Engineer: The target is an excisionase-family DNA binding domain from Mycobacteriaceae: MSENDMVTEQLADTVDESPLHTVPEPPRLYTMEEAADRLRVSREYLYRLRKSGDLIVVKFGRRVLVESAEIDRVIAAARTAA

The starting nanobody, numbered sequentially along its chain, is: QVQLVESGGGSVQAGGSLRLSCAASGSTSGRIAMAWFRQAPGKGREGVAVIAGSPYYLDAVKGRFTISQDNAKNTLYLQMNSLKPEDTAMYYCAAAELNYDTGEYSFDDDNAYWGQGTQVTVSS

Folding the sequences together gives this model.
Amino acid sequence: MSENDMVTEQLADTVDESPLHTVPEPPRLYTMEEAADRLRVSREYLYRLRKSGDLIVVKFGRRVLVESAEIDRVIAAARTAA
Amino acid sequence: QVQLVESGGGSVQAGGSLRLSCAASGSTSGRIAMAWFRQAPGKGREGVAVIAGSPYYLDAVKGRFTISQDNAKNTLYLQMNSLKPEDTAMYYCAAAELNYDTGEYSFDDDNAYWGQGTQVTVSS
Repeated sequence: MSENDMVTEQLADTVDESPLHTVPEPPRLYTMEEAADRLRVSREYLYRLRKSGDLIVVKFGRRVLVESAEIDRVIAAARTAA
Repeated sequence: QVQLVESGGGSVQAGGSLRLSCAASGSTSGRIAMAWFRQAPGKGREGVAVIAGSPYYLDAVKGRFTISQDNAKNTLYLQMNSLKPEDTAMYYCAAAELNYDTGEYSFDDDNAYWGQGTQVTVSS
């Protein structure tokens, strides 16, 4: 069930159809905050996944990072459980 | 056990480019993440870029540096463009194994492997 969208309205009150023409972002590592935003879940939820070993992370300096493929896995797992 | 050997450092004028290489040898028991760190004189060591499937960069180098791997040659690269004097530092290659019990790659302790470093000097 995808939404082909990115945006049906919004900020773009100056732009007619929305900024759906942006180039898809390549795979990357995300901070935990970015990952939570991308998944539209709380940081608490991600912390629980990490604590249980269900979220692979990279500790890099003061940052904790999550691979985009791992985010995709979490999305897929949530759809199956729903 | 992994050994890492960096090369490609040198002196260059601001705006120039360098490509660092890190030859890895030895064996690991599982998945690894590889990274570049740097340390300027009198400063702590800071992460520059890491790749674990996909890359992540220090904000100060985004758009100028590119980390990549050639798995056939067991070599990690850092392409450094638009160099600035503040990029002057000793650059280190590092590798971290995935800890399957915690689900973590970590560069914070003795579980990571480190190279000896290669000097990059950028003059204005």

Analyst: All the structures and outcomes here are computed predictions, not laboratory measurements.

Engineer: Will F107G, in CDR3, let the binder engage the target more strongly?

Analyst: No, far less strongly, by prediction. Binder F107 rests against target F60, and with glycine there, no reliable pose emerges. Losing the ring probably removes an important hydrophobic contact, and glycine may also loosen the loop. The starting design stays.

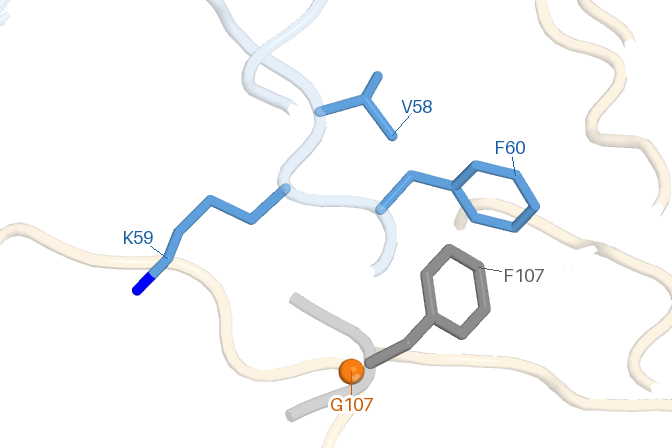
F107G is overlaid on the earlier pose near target V58, K59 and F60, with the old side chain gray, the new residue orange and the target's residues blue. The close-ups each come from a single predicted structure, whose polar contacts are dashed; the text counts only contacts that most of the models share.

Engineer: After A52S, S54P, L98I and D108F, how well does it bind?

Analyst: Much less well, the prediction says, so these are dropped. Beforehand, binder S54 lies against target R28 and hydrogen-bonds to its backbone, binder L98 meets target I56, and the other two only graze the target. The variant cannot be placed with confidence. Proline lacks serine's hydroxyl and constrains CDR2, but any of the four could be responsible.

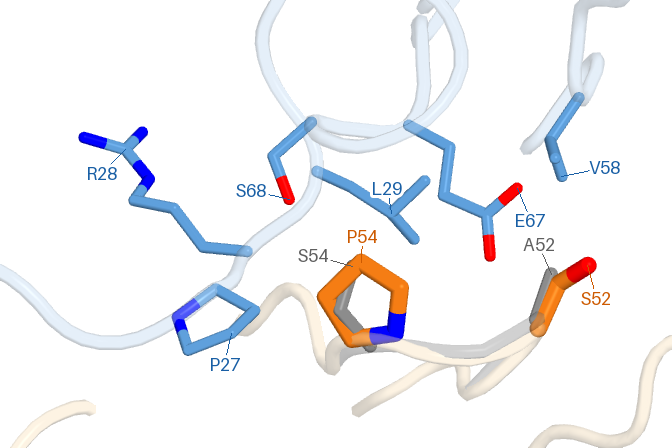
S54P and A52S are overlaid on the earlier pose near target R28, L29, V58 and E67.

Engineer: Does a variant with R31N, G53L, L98P and T102S outperform the starting design?

Analyst: No, it is predicted to underperform and is set aside. Of these binder residues, only L98 makes a substantial contact, with target I56. Proline might distort CDR3, or leucine at binder position 53 might crowd target E67, but without a dependable pose both are guesses.

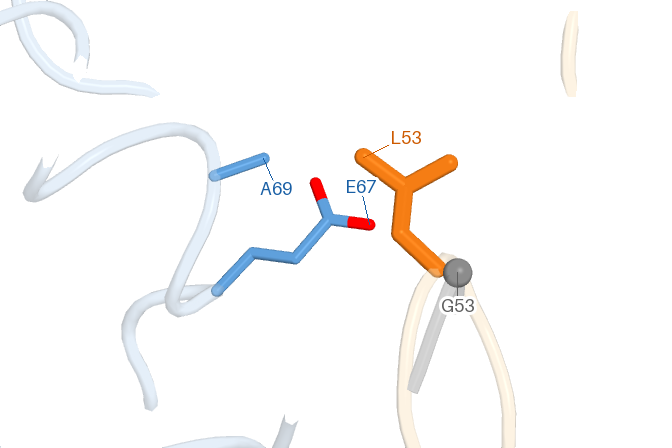
Binder G53L is overlaid on the earlier pose near target E67 and A69.

Engineer: What is the expected outcome of P55M with G103K?

Analyst: Binding is likely improved, and both carry forward. Binder P55 only brushes target L29, whereas M55 forms a backbone hydrogen bond with it. Binder K103 keeps glycine's backbone bond to target V57 and lays its long side chain against target G53 and I56. Elsewhere, binder D108 gains a salt bridge to target K59, while binder L98 leaves target I56. Either mutation could supply the benefit.

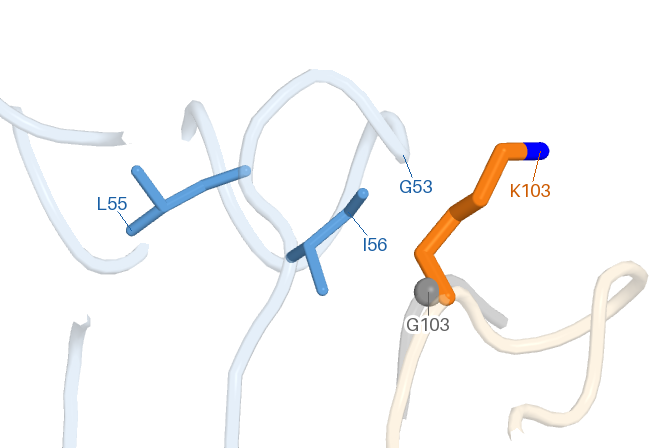
G103K is shown beside target G53, L55 and I56.

Engineer: With S54G added, does the binder hold the target more or less avidly?

Analyst: More avidly, the prediction suggests, making this the best design so far. Serine leans on target R28, while glycine just skims target P27, R28 and L29. Binder R31 gains a salt bridge to target E67 and binder L98 returns to target I56, though binder S106 and F107 lose contacts with target K59. Glycine's small size and backbone freedom may let the binder settle better.

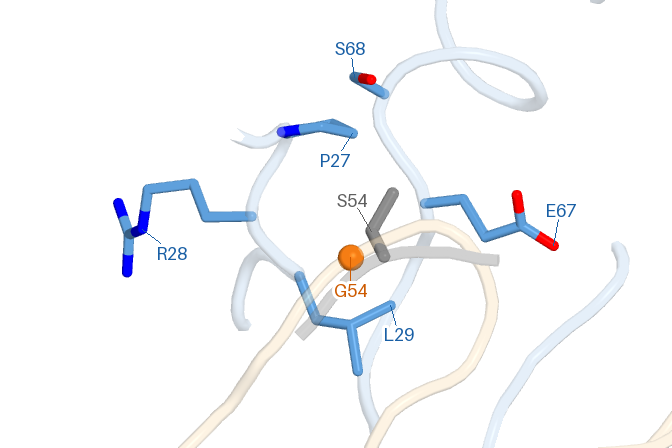
S54G is shown with target P27, R28, L29 and E67.

Engineer: Will F107L with D108S make it engage more strongly?

Analyst: No, about as strongly in the model, so neither is kept. Binder L107 still covers target F60 and makes a backbone bond to target K59, while S108 gives up a faint contact with that lysine. Given the glycine result, position 107 seems to need hydrophobic bulk, though not necessarily a ring.

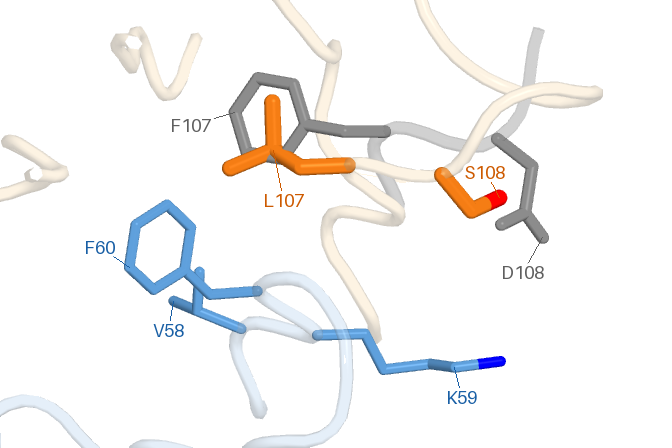
F107L and D108S are shown beside target V58, K59 and F60.

Engineer: How well does it bind after G53R, G54A, Y56P and E104I?

Analyst: Far less well, by prediction, and no trustworthy pose remains. In the best design so far, binder Y56 touches target L29, T31, F60, R63 and L65 and hydrogen-bonds to R63. Binder E104 forms salt bridges with target R50 and K59. The mutations remove that ring and that charge while enlarging two glycines near target P27, so several causes are plausible.

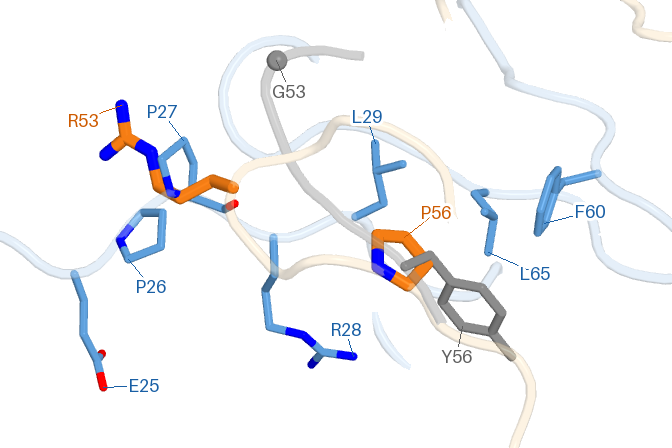
Y56P and G53R are overlaid on the earlier pose near target P27, L29, F60 and L65.

Engineer: Does G54V alone outperform the best design so far?

Analyst: No, it is predicted to underperform badly, so glycine stays. Valine sits more fully against target P27, R28 and L29, and binder S106 and F107 regain contacts with target K59. These added contacts don't explain the loss. Perhaps a branched side chain strains a turn that glycine adopts easily.

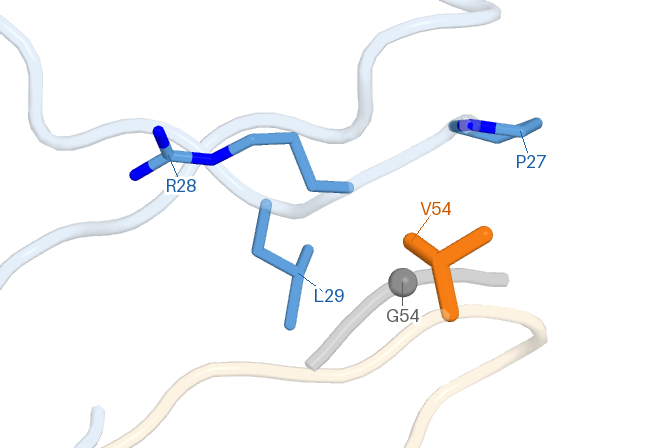
G54V is shown with target P27, R28 and L29.

Engineer: What outcome is expected from A35G with V50Y?

Analyst: Binding is likely to be severely impaired. Binder A35 and V50 both nestle against target F60, and G35 loses that contact. Y50 keeps it, reaches target V58 and hydrogen-bonds to target E67, but the pose shifts and binder L98 leaves target I56. Tyrosine may be too large here, although the lost alanine methyl could matter too.

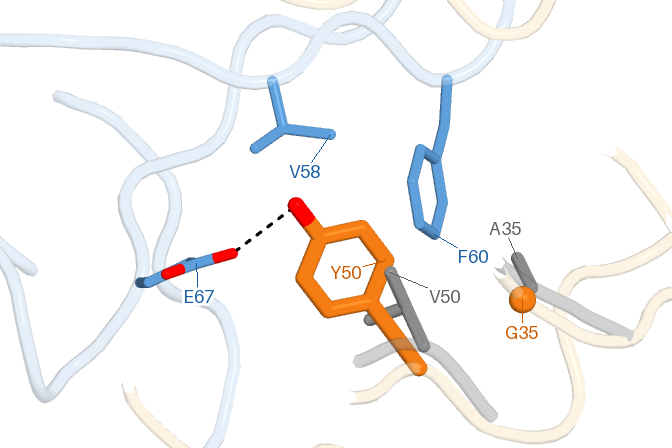
V50Y and A35G are shown near target V58, F60 and E67, with the old binder overlaid on the new pose.

Engineer: After G54S, M55Y, L58A and K103G, is binding more or less avid?

Analyst: Much less avid, as modelled. Binder S54 and Y55 add packing and hydrogen bonds along target P26 to L29, and binder position 58 has no lasting contact either way. Binder G103 keeps its backbone bond but loses lysine's contacts with target G53 and I56. Undoing the favorable S54G and removing that lysine may outweigh the additions.

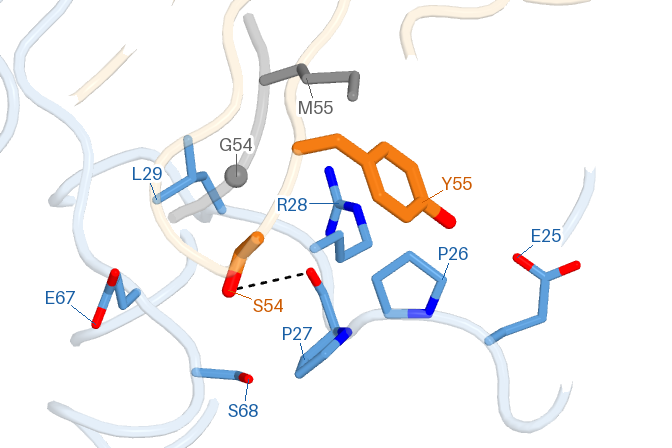
M55Y and G54S are shown along target P26, P27, R28 and L29.

Engineer: Will A33D with Y56M strengthen engagement?

Analyst: No, it is predicted to weaken. Binder D33 only grazes target V58. Binder M56 retains target L29 and L65 but loses T31, F60 and R63, including the hydrogen bond. Binder A52 gains some packing, while binder M55 loses its backbone bond to target L29. A flexible methionine probably cannot replace tyrosine's broad ring, though aspartate beside a hydrophobic residue may also cost something.

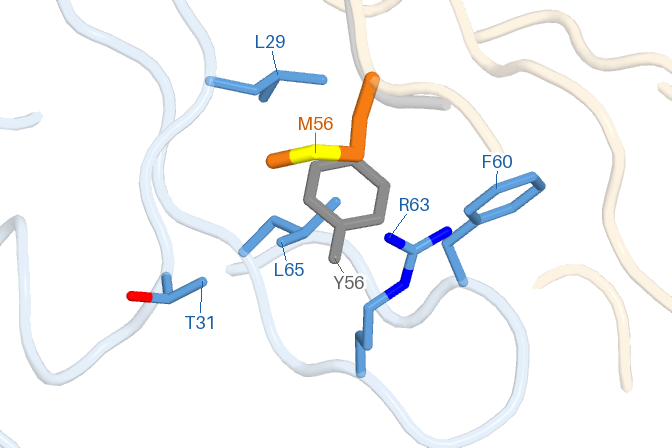
Y56M is shown among target L29, T31, F60, R63 and L65.

Engineer: After Y56E and K103R, how well does it bind?

Analyst: Less well than the best design so far, the prediction indicates. Binder E56 forms a salt bridge with target R63 and still meets L29 and L65, but loses T31 and F60. Binder R103 loses target I56. The new charge pair apparently cannot repay the lost packing, though the two mutations aren't separated.

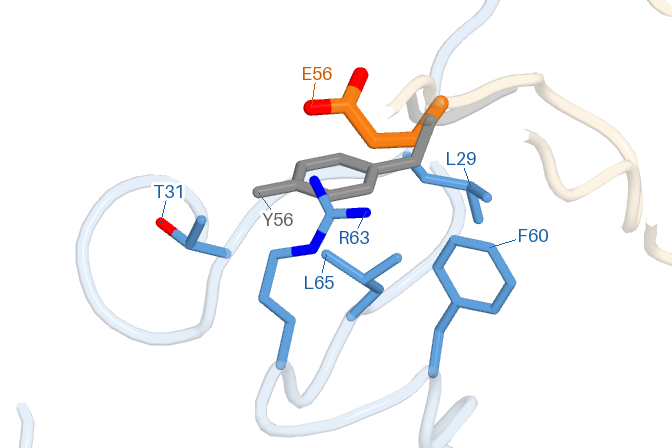
Y56E is shown among target L29, T31, F60, R63 and L65.

Engineer: Does the variant with S106D and D109E outperform the best design so far?

Analyst: No, they are predicted to perform alike, so it isn't adopted. Binder D106 turns a glancing contact with target K59 into a salt bridge, while position 109 stays unengaged. An exposed charge pair may gain little because water already solvates both partners.

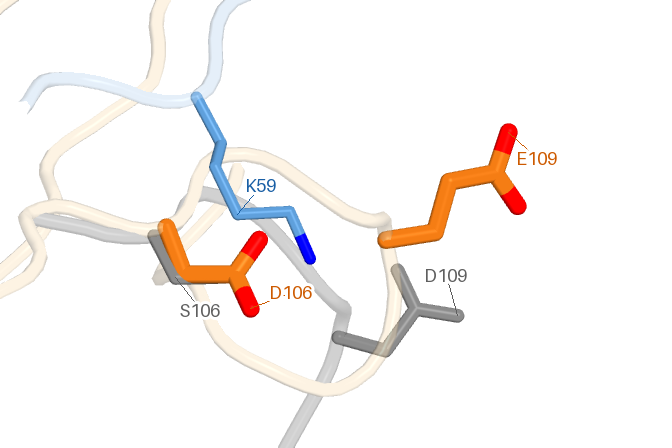
S106D and D109E are shown with target K59.

Engineer: What should I expect from V50I, A52Y, Y105T and D108S?

Analyst: Predicted binding is impaired. Binder I50 still meets target F60, and binder Y52 settles against target V58. Binder T105 keeps its backbone bonds to target V57 and K59 but loses I56. Binder S108 has no lasting contact, and binder M55 loses its bond to target L29. Those losses may matter, but no single mutation can be blamed.

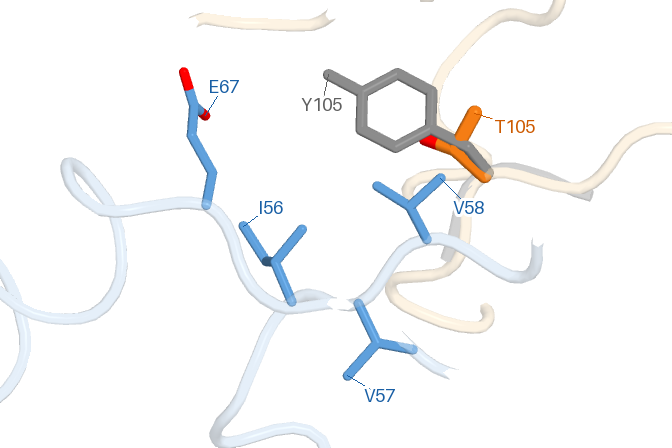
Y105T is shown beside target I56, V57, V58 and E67.

Engineer: With A35M and Y56Q, does it bind more or less avidly?

Analyst: Far less avidly, the model suggests. Binder M35 loses alanine's contact with target F60. Of tyrosine's five target partners, binder Q56 keeps only L29, adding a hydrogen bond to its backbone. Both mutations strip contacts from target F60, which may explain the size of the drop.

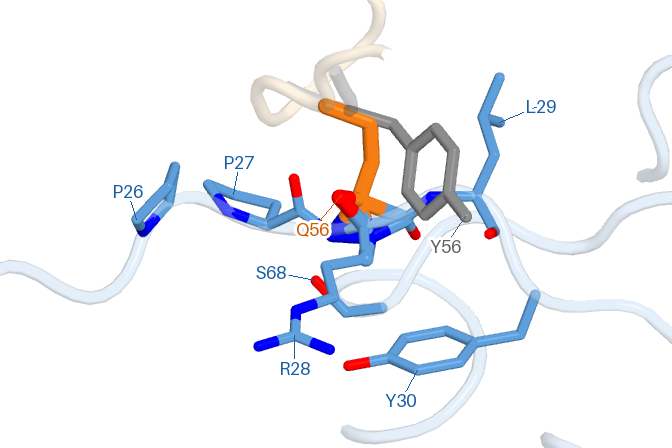
Y56Q is shown near target P27, R28, L29 and Y30, with the old binder overlaid on the new pose.

Engineer: Will A52Y, M55P, Y105A and D108P let it engage more strongly?

Analyst: Yes, more strongly by prediction, and all four carry forward. Binder Y52 presses against target L29, V58 and E67, which alanine hardly reaches. Binder P55 keeps the backbone bond to target L29 and adds contact with R28. Binder A105 loses tyrosine's packing against target I56 and V58 but keeps both backbone bonds. Binder P108 skims target G61, while neighboring F107 gains backbone bonds to target K59 and G61.

Shrinking position 105 may make room for Y52 over target V58, and proline may steady CDR3. A52Y also appears in a losing trial, so the credit belongs to the combination.

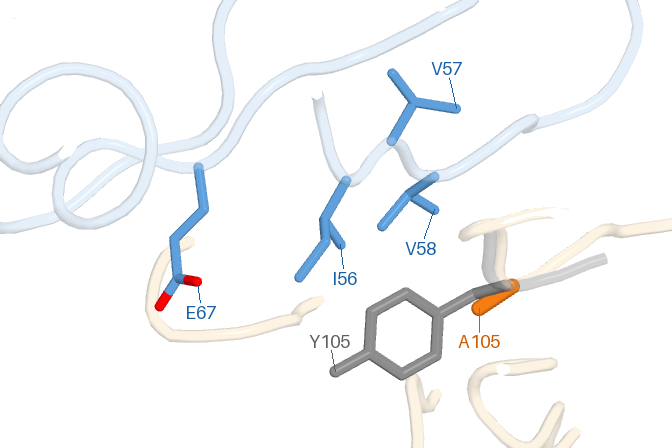
Y105A is shown beside target I56, V57, V58 and E67.

Engineer: After Y56W, how well does this binder bind?

Analyst: About as well as before, by prediction, so tyrosine stays. Tryptophan still covers target L29, F60, R63 and L65, but loses T31 and the hydrogen bond to R63. This suggests that a broad aromatic face matters more than the hydroxyl.

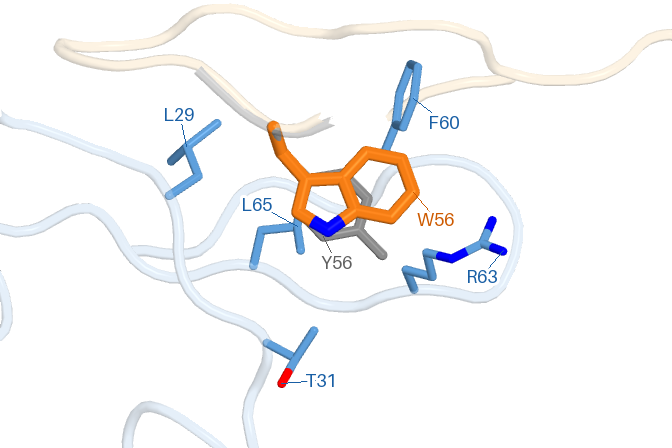
Y56W is shown among target L29, T31, F60, R63 and L65.

Engineer: Which design is best overall?

Analyst: The one carrying A52Y, S54G, G103K, Y105A and D108P, with position 55 back at proline. It is predicted to bind far better than the start, with a confidently modelled interface: QVQLVESGGGSVQAGGSLRLSCAASGSTSGRIAMAWFRQAPGKGREGVAVIYGGPYYLDAVKGRFTISQDNAKNTLYLQMNSLKPEDTAMYYCAAAELNYDTKEASFPDDNAYWGQGTQVTVSS

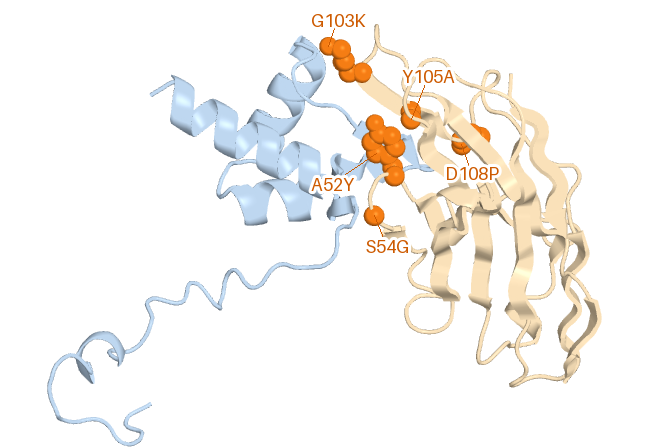
The final complex shows the target in pale blue and the binder in pale orange, with side chains that differ from the start as orange spheres.

Engineer: What does this target want from a binder?

Analyst: The predictions favor hydrophobic cover around target F60, supplied by binder A35, F37 and V50, an aromatic at 56, and phenylalanine or perhaps leucine at 107. They also favor backbone pairing, with binder 103, 105 and 107 along target V57, K59 and G61, and binder 55 against target L29.

Around that core, they prefer glycine at binder 54, and Y52 in combination with P55, A105 and P108. The best design also places binder L98 and K103 against target I56, with salt bridges from binder R31 to target E67 and binder E104 to target R50.

They argue against enlarging binder 54, removing the ring at 56, stripping 107 to glycine, or disturbing the fit around target F60. Extra contacts or salt bridges alone do not ensure better predicted binding.